User: What is the target, and where does the binder sit?

Advisor: It is an MPN domain-containing protein from Fibrobacter, possibly just one domain of it. The site combines a helical face with neighbouring loops and strands.

User: Here are the sequences.

Target: MMAKYSKNIYEQMVLAAKKAYPNECCGILVGKKSEQSEIEVTEIREAENQFQGQKSVHFKIDPLYLYHVEQELDPRGLEIVGVYHSHPDCPAILSKEDEKYMLPGLEYVIMSVQNGEVVDVKSYKKAMPPLNSNN

Starting 94-residue minibinder: NKKSKARKKLFKLFKKAMRLLARRDENGGDEEEEEEAQEAIEESSEAVKKALKSMPVESDFKGFEGVDESEERQRRTRKMFEILFSQLQMYIDQ

Modelled complex:
Amino acid sequence: MMAKYSKNIYEQMVLAAKKAYPNECCGILVGKKSEQSEIEVTEIREAENQFQGQKSVHFKIDPLYLYHVEQELDPRGLEIVGVYHSHPDCPAILSKEDEKYMLPGLEYVIMSVQNGEVVDVKSYKKAMPPLNSNN
Amino acid sequence: NKKSKARKKLFKLFKKAMRLLARRDENGGDEEEEEEAQEAIEESSEAVKKALKSMPVESDFKGFEGVDESEERQRRTRKMFEILFSQLQMYIDQ
């Protein structure tokens, strides 16, 4: 269940991260899901990070903005398939707090930006909850 | 249409929860008012969860052939509100 990125989408995310440095950027991955739950990213949308704390390693997106984006996407048969976030001067590592609020089936992209350059890009997905064990 | 009305109803419940959260934050330090606000927020959250129960989930979307556009739209609606509640939960937990 790996997301597919065109070179253009990848370059747009990198540009957003570099443009925001030394501040973080975040945004929304827009696309489609296939019958096999493959994610195809076709657009990105910049968003404001509303986290009230260390934004360089955490993100929070205004739910009203997310709703308005989804209303635009629905008639086009598109959906929010993930988020992206940059870590200025920090590793591209998912924090435990961000992991707490992750949803299965969404792609979470983290870009590490050091000295104005993207030096690492990692993708994270939350595993589906395990089925009941026999024990 | 029915799906547009259901989405509007879900959004109204979500906005109510956001307003109650804002009031809770304004009343900081008053333990009784914070408890009442938290209960109202949880009630609104449960109402949305109940409304989402009948919608297709991600795990039902496999081996797809012949799923009509209306079921796909309901799946997208459910996913959208799951995303909204994930972000709302961050505000509630602050």
């Amino acid at each position: 269940m790996m997301a597919k990125y065109s070179k253009n989408i990848y370059e747009q995310m990198v540009l957003a991260a570099k443009k925001a440095y030394p501040n973080e950027c975040c945004g929304i991955l827009v696309g489609k899901k296939s019958e096999q739950s493959e994610i195809e990213v076709t657009e990105i949308r910049e968003a404001e990070n509303q986290f009230q704390g260390q934004k360089s390693v955490h993100f929070k997106i205004d739910p009203l903005y997310l709703y308005h984006v989804e209303q635009e996407l629905d008639p086009r048969g598109l959906e929010i398939v993930g988020v992206y976030h940059s870590h200025p001067d920090c590793p591209a590592i998912l924090s435990k707090e961000d992991e707490k609020y992750m949803l299965p089936g969404l792609e979470y992209v983290i870009m590490s930006v050091q000295n104005g350059e993207v030096v690492d890009v990692k993708s994270y997905k939350k595993a589906m909850p395990p089925l009941n064990s026999n024990n | 249409n029915k799906k547009s009305k259901a989405r509007k109803k879900l959004f109204k419940l979500f906005k109510k929860a956001m307003r109650l959260l804002a009031r809770r934050d304004e009343n900081g330090g008053d333990e009784e008012e914070e408890e009442e606000a938290q209960e109202a927020i949880e009630e609104s959250s449960e109402a949305v969860k109940k409304a989402l129960k009948s919608m297709p989930v991600e795990s039902d979307f496999k081996g797809f052939e012949g799923v009509d556009e209306s079921e796909e739209r309901q799946r997208r609606t459910r996913k959208m509100f799951e995303i909204l509640f994930s972000q709302l939960q961050m505000y509630i937990d602050q």

Advisor: The binder lays its third helix across the site, near the target's Pro63, Leu66, Tyr67 and Tyr101, with its first helix alongside. All structures and binding outcomes here are computed, not measured. Each variant is compared with its parent, the best design so far.

User: Does Arg73→Glu with Leu84→Glu hurt or help binding?

Advisor: It is predicted to hurt. In the parent, Arg73 forms a salt bridge with the target's Asp74, and Leu84 rests on its Pro63, Leu66 and Tyr67. The variant has no reliable pose, but charge repulsion at 73 and a buried charge at 84 are both plausible causes.

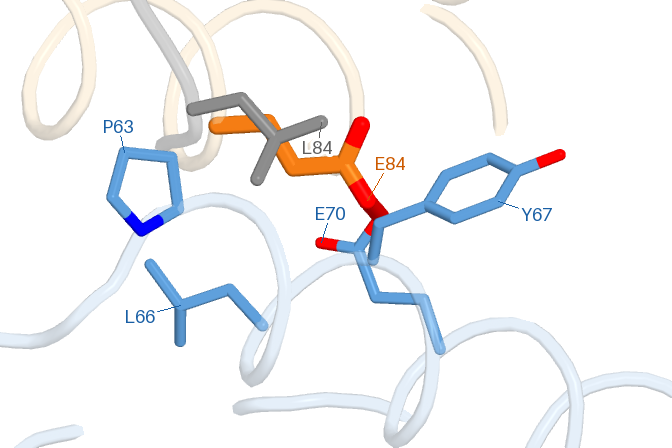
Leu84→Glu near the target's Pro63, Leu66, Tyr67 and Glu70, with the old side chain gray, the new one orange and target residues blue. Each close-up shows one of several predicted models, with close polar atoms joined by dashes; the text goes by what most predictions agree on, which may be fewer bonds.

User: Does Leu84→Phe enhance affinity over the parent?

Advisor: No, predicted affinity is diminished. Again the binder cannot be placed with confidence. Phenylalanine is hydrophobic like leucine, so its rigid ring may simply be too bulky here.

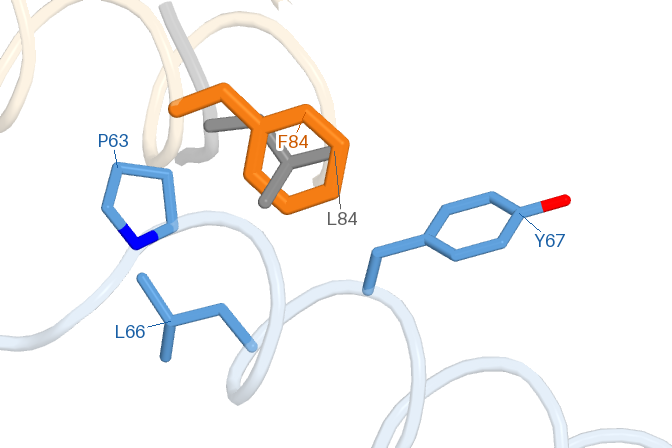
Leu84→Phe beside the target's Pro63, Leu66 and Tyr67.

User: Which way do Glu58→Leu, Phe81→Tyr and Leu84→Lys together shift affinity?

Advisor: Sharply downward, in the prediction. The variant gives up Glu58's salt bridge to the target's Lys33, adds a hydroxyl to a ring grazing its Tyr67, and puts a charge at hydrophobic position 84. No dependable pose emerges, and the three effects cannot be separated.

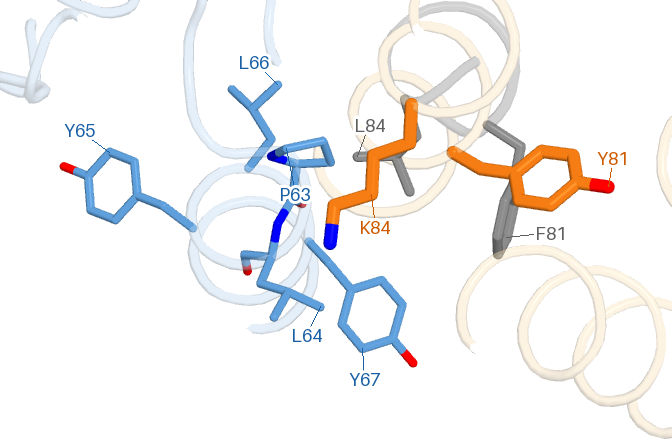
Leu84→Lys and Phe81→Tyr laid onto the parent's pose, near target residues Pro63 through Tyr67.

User: Would ordering Arg73→Lys with Gln87→His give me a better binder?

Advisor: Yes, a better one is predicted, and it becomes the parent. Lys73 loses arginine's salt bridge and has no steady contact. Gln87 hydrogen-bonds to the backbone of the target's Ile61, whereas His87 lies against its Ile61 and Leu66. The ring's packing may outweigh the lost polar contacts, though neither substitution is tested alone.

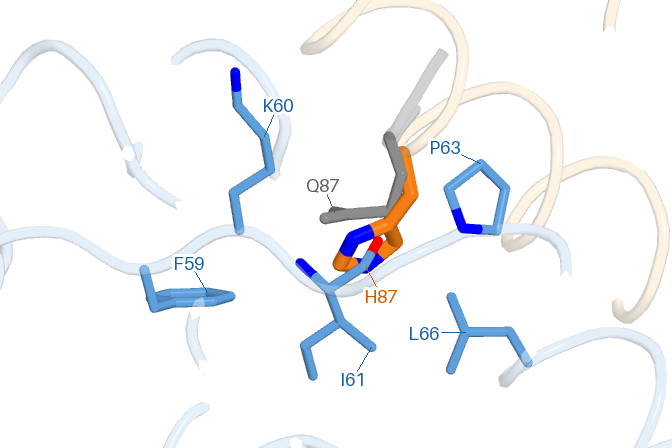
Gln87→His among the target's Phe59, Lys60, Ile61, Pro63 and Leu66.

User: What happens to binding with Leu84→Met?

Advisor: It probably improves, making this the new parent. In the preceding parent, Leu84 touches the target's Leu66 and Tyr67; methionine touches its Pro63 and Tyr67. The binder's Phe11 and Lys15 also gain contact with the target's Leu64. A flexible, unbranched chain may settle more easily into this space.

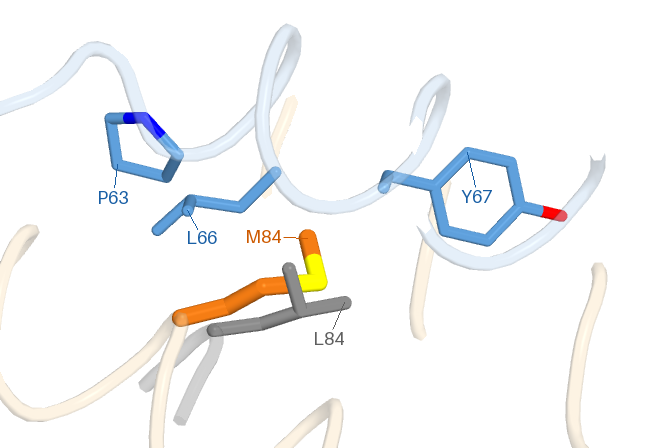
Leu84→Met against the target's Pro63, Leu66 and Tyr67.

User: Does Glu82→His with Leu88→Phe hurt or help?

Advisor: It is expected to hurt badly. His82 presses on the target's Leu103, which glutamate only brushes, while position 88 stays at the fringe of its Pro63. The binder's Lys79 trades backbone partners and Arg76 loses a hydrogen bond, but these shifts do not clearly explain so large a drop.

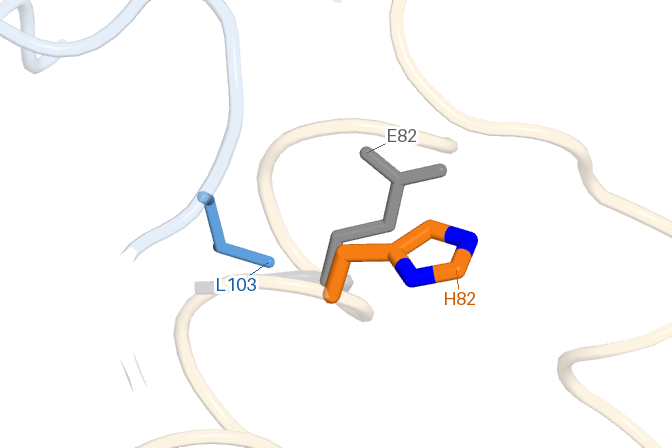
Glu82→His next to the target's Leu103.

User: Does Phe11→Ile show enhanced affinity?

Advisor: No, predicted affinity is comparable, so the parent stays. Phenylalanine, on the first helix, covers the target's Leu64 and Tyr67, while isoleucine reaches only Tyr67. A smaller hydrophobic group apparently suffices.

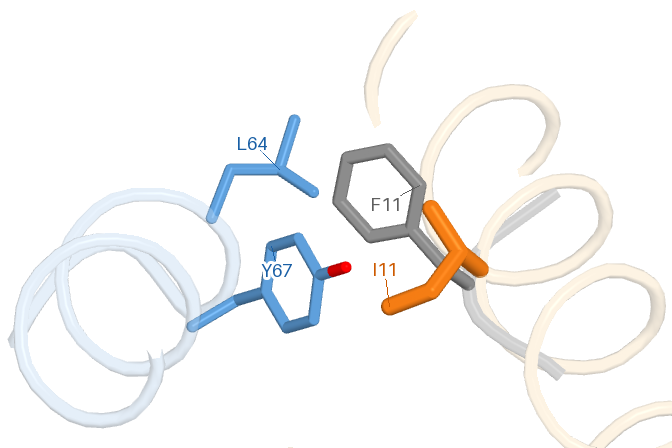
Phe11→Ile beside the target's Leu64 and Tyr67.

User: In which direction does Ser86→Thr move affinity?

Advisor: Upward; affinity likely rises, and threonine is carried forward. Both residues lie against the target's Leu103. The extra methyl group may fit that nonpolar neighbour more snugly, although no new contact appears to confirm this.

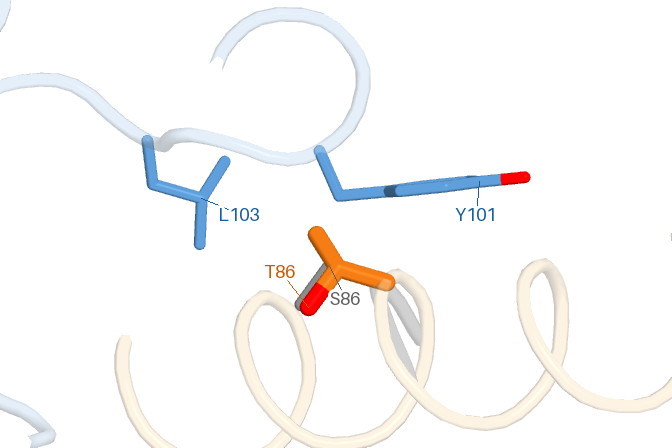
Ser86→Thr near the target's Tyr101 and Leu103.

User: Would ordering Arg76→Lys, Ile83→Leu and Met84→Ala together get me a better binder?

Advisor: Yes, by prediction, and all three enter the parent. Lys76 keeps arginine's contact with the target's Glu79 but loses the salt bridge to its Asp74. Position 83 moves from the target's Ile80 and Leu103 to its Leu66 and Val83, retaining Leu106. Ala84 keeps only the target's Pro63, and the binder's Thr77 gains a hydrogen bond to the target's Glu70. A small residue at 84 may let the helix reseat, but the credit belongs to the set.

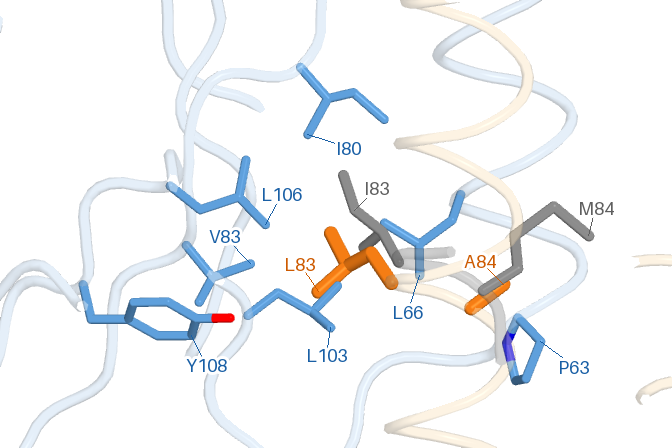
Ile83→Leu and Met84→Ala near the target's Pro63, Leu66, Ile80, Val83, Leu103 and Leu106.

User: What happens when the binder carries Phe14→Met and Lys79→Thr?

Advisor: Binding probably deteriorates. Position 14 still touches the target's Pro63, and position 79 its Leu106, so the contacts offer no clear explanation. Losing either the aromatic ring or lysine's long chain could make the packing less complete.

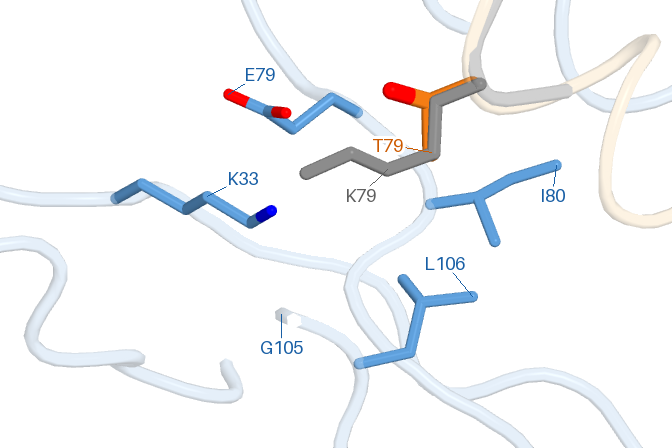
Lys79→Thr near the target's Lys33, Glu79, Ile80 and Leu106.

User: Does Met80→Val help or hurt?

Advisor: It hurts severely in the prediction. Methionine spans the target's Leu66, Tyr67, Glu70 and Ile80, while valine reaches only Leu66 and Glu70. Salt bridges from the binder's Arg7 and Arg75 also disappear. Valine seems too short to fill this central space.

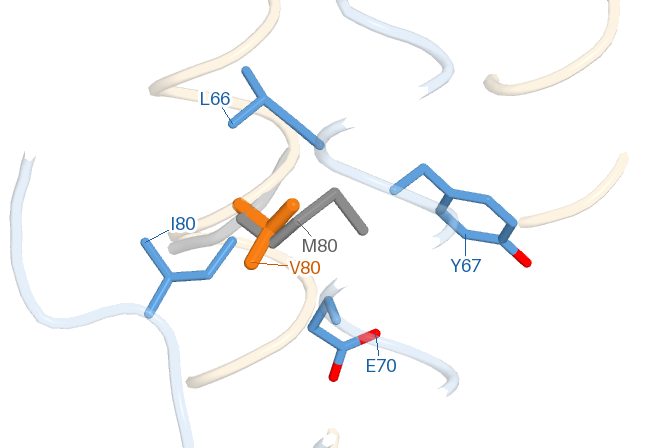
Met80→Val among the target's Leu66, Tyr67, Glu70 and Ile80.

User: Is affinity enhanced with Arg7→Glu?

Advisor: No, it is computed to be comparable, and the parent stands. Arginine lies on the target's Tyr67 and forms a salt bridge with its Glu70. Glutamate keeps the Tyr67 contact and hydrogen-bonds to the target's Tyr67 and Gln71, which may compensate for the lost bridge.

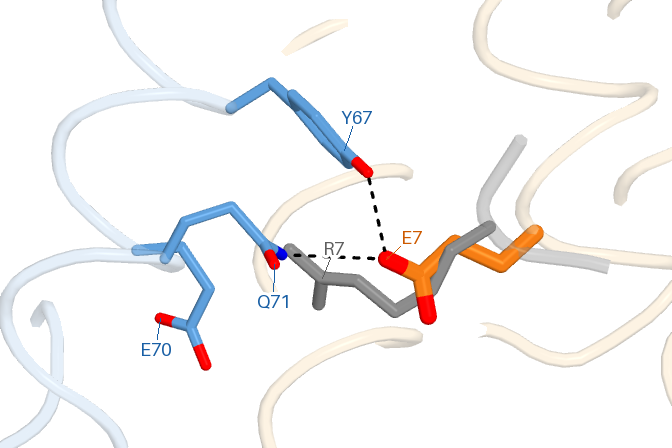
Arg7→Glu near the target's Tyr67, Glu70 and Gln71.

User: Which way does Phe81→Leu shift affinity?

Advisor: Downward; affinity likely drops a long way. Phenylalanine now rests on the target's Tyr67, whereas leucine makes no lasting contact. The binder's Phe11 also loses the target's His68. The ring may both meet Tyr67 and brace the binder's own helices.

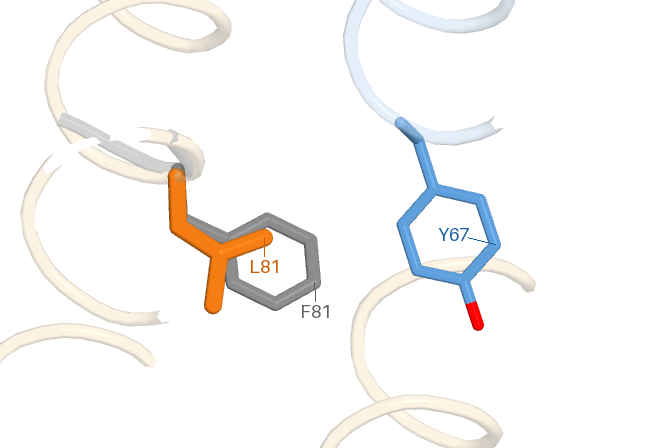
Phe81→Leu beside the target's Tyr67.

User: Would Arg7→Tyr be a better binder to order?

Advisor: No, a worse one is predicted. Tyrosine gives up arginine's contacts with the target's Tyr67 and Glu70 and finds no steady replacement. Since glutamate is tolerated, this position seems to need a flexible polar chain that stays engaged, rather than a particular charge.

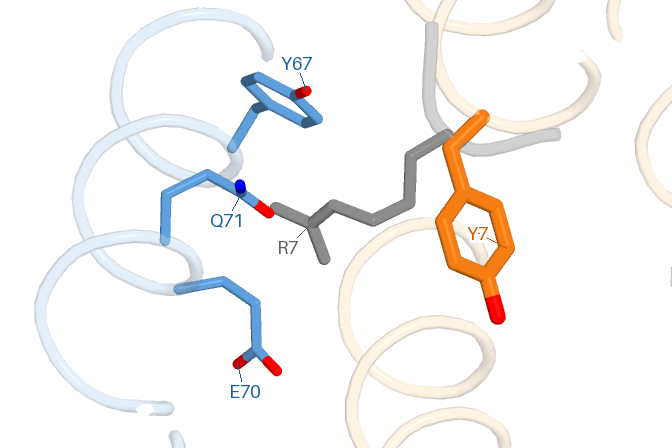
Arg7→Tyr near the target's Tyr67, Glu70 and Gln71.

User: What happens to binding with Phe14→Met and Glu82→Ala?

Advisor: It probably deteriorates greatly. Met14 stays on the target's Pro63, and Ala82 meets its Leu103 more closely than glutamate does, but the binder's Arg7 and Thr77 both lose the target's Glu70. Both variants replacing Glu82 fare very poorly, as might follow if it stabilizes the binder's helix, though each carries a second substitution.

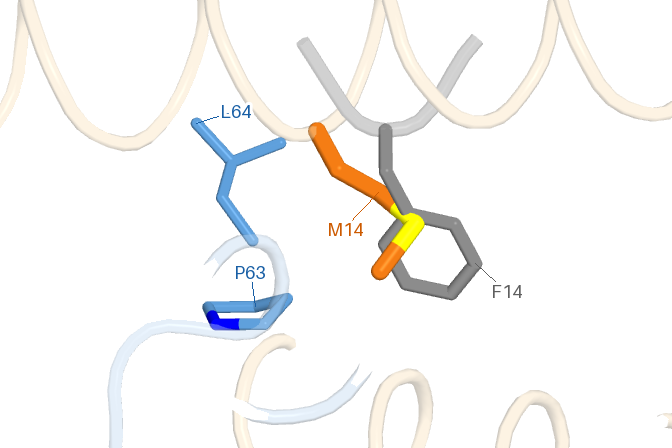
Phe14→Met beside the target's Pro63 and Leu64.

User: Does Ala84→Val hurt or help?

Advisor: It is predicted to hurt a great deal. Valine adds the target's Leu66 and Tyr67 to alanine's Pro63 contact, yet the binder's Arg7 and Thr77 lose the target's Glu70, and Lys15 loses its Leu64. Branching close to the backbone may wedge the helix out of position, which flexible methionine could avoid.

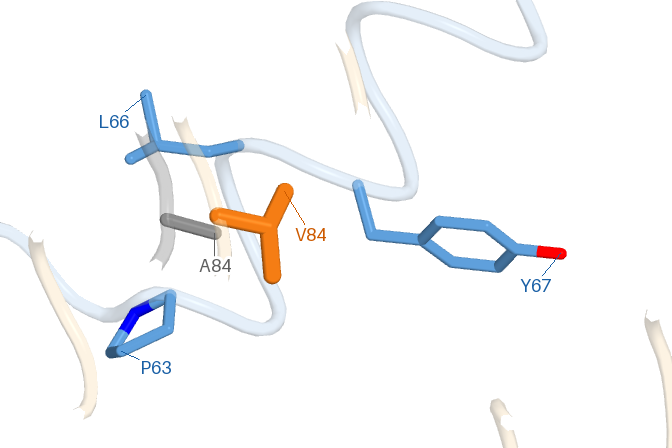
Ala84→Val against the target's Pro63, Leu66 and Tyr67.

User: Which design is best overall, and what does this target want?

Advisor: The best carries Arg73→Lys, Arg76→Lys, Ile83→Leu, Leu84→Ala, Ser86→Thr and Gln87→His. It is predicted to bind far better than the start, with a confidently modelled interface.

Final sequence: NKKSKARKKLFKLFKKAMRLLARRDENGGDEEEEEEAQEAIEESSEAVKKALKSMPVESDFKGFEGVDESEEKQRKTRKMFELAFTHLQMYIDQ

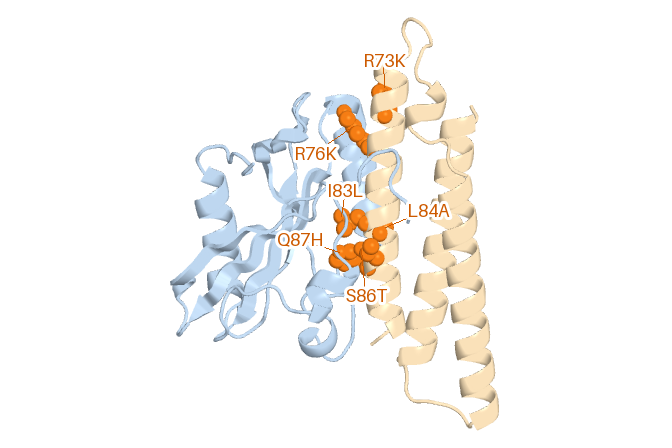
The whole final complex, with the target pale blue, the binder pale orange and side chains that differ from the start as orange spheres.

The predictions favor a hydrophobic core on the binder's third helix: long Met80 across the target's Leu66 and Tyr67, aromatic Phe81 on its Tyr67, and Leu83 paired with small Ala84. Further along, they favor Thr86 by the target's Leu103 and His87 by its Ile61. The binder's Met90, Tyr91 and Asp93 extend the interface to the target's Lys60, Lys100 and Tyr101, though they are never varied. On the first helix, position 11 accepts phenylalanine or isoleucine, and position 7 arginine or glutamate.

They disfavor shortening Met80, removing Phe81's ring, tyrosine at 7, and phenylalanine or valine at 84. On weaker evidence from combined substitutions, they also favor keeping charge away from 84 and leaving Phe14, Lys79 and Glu82 in place.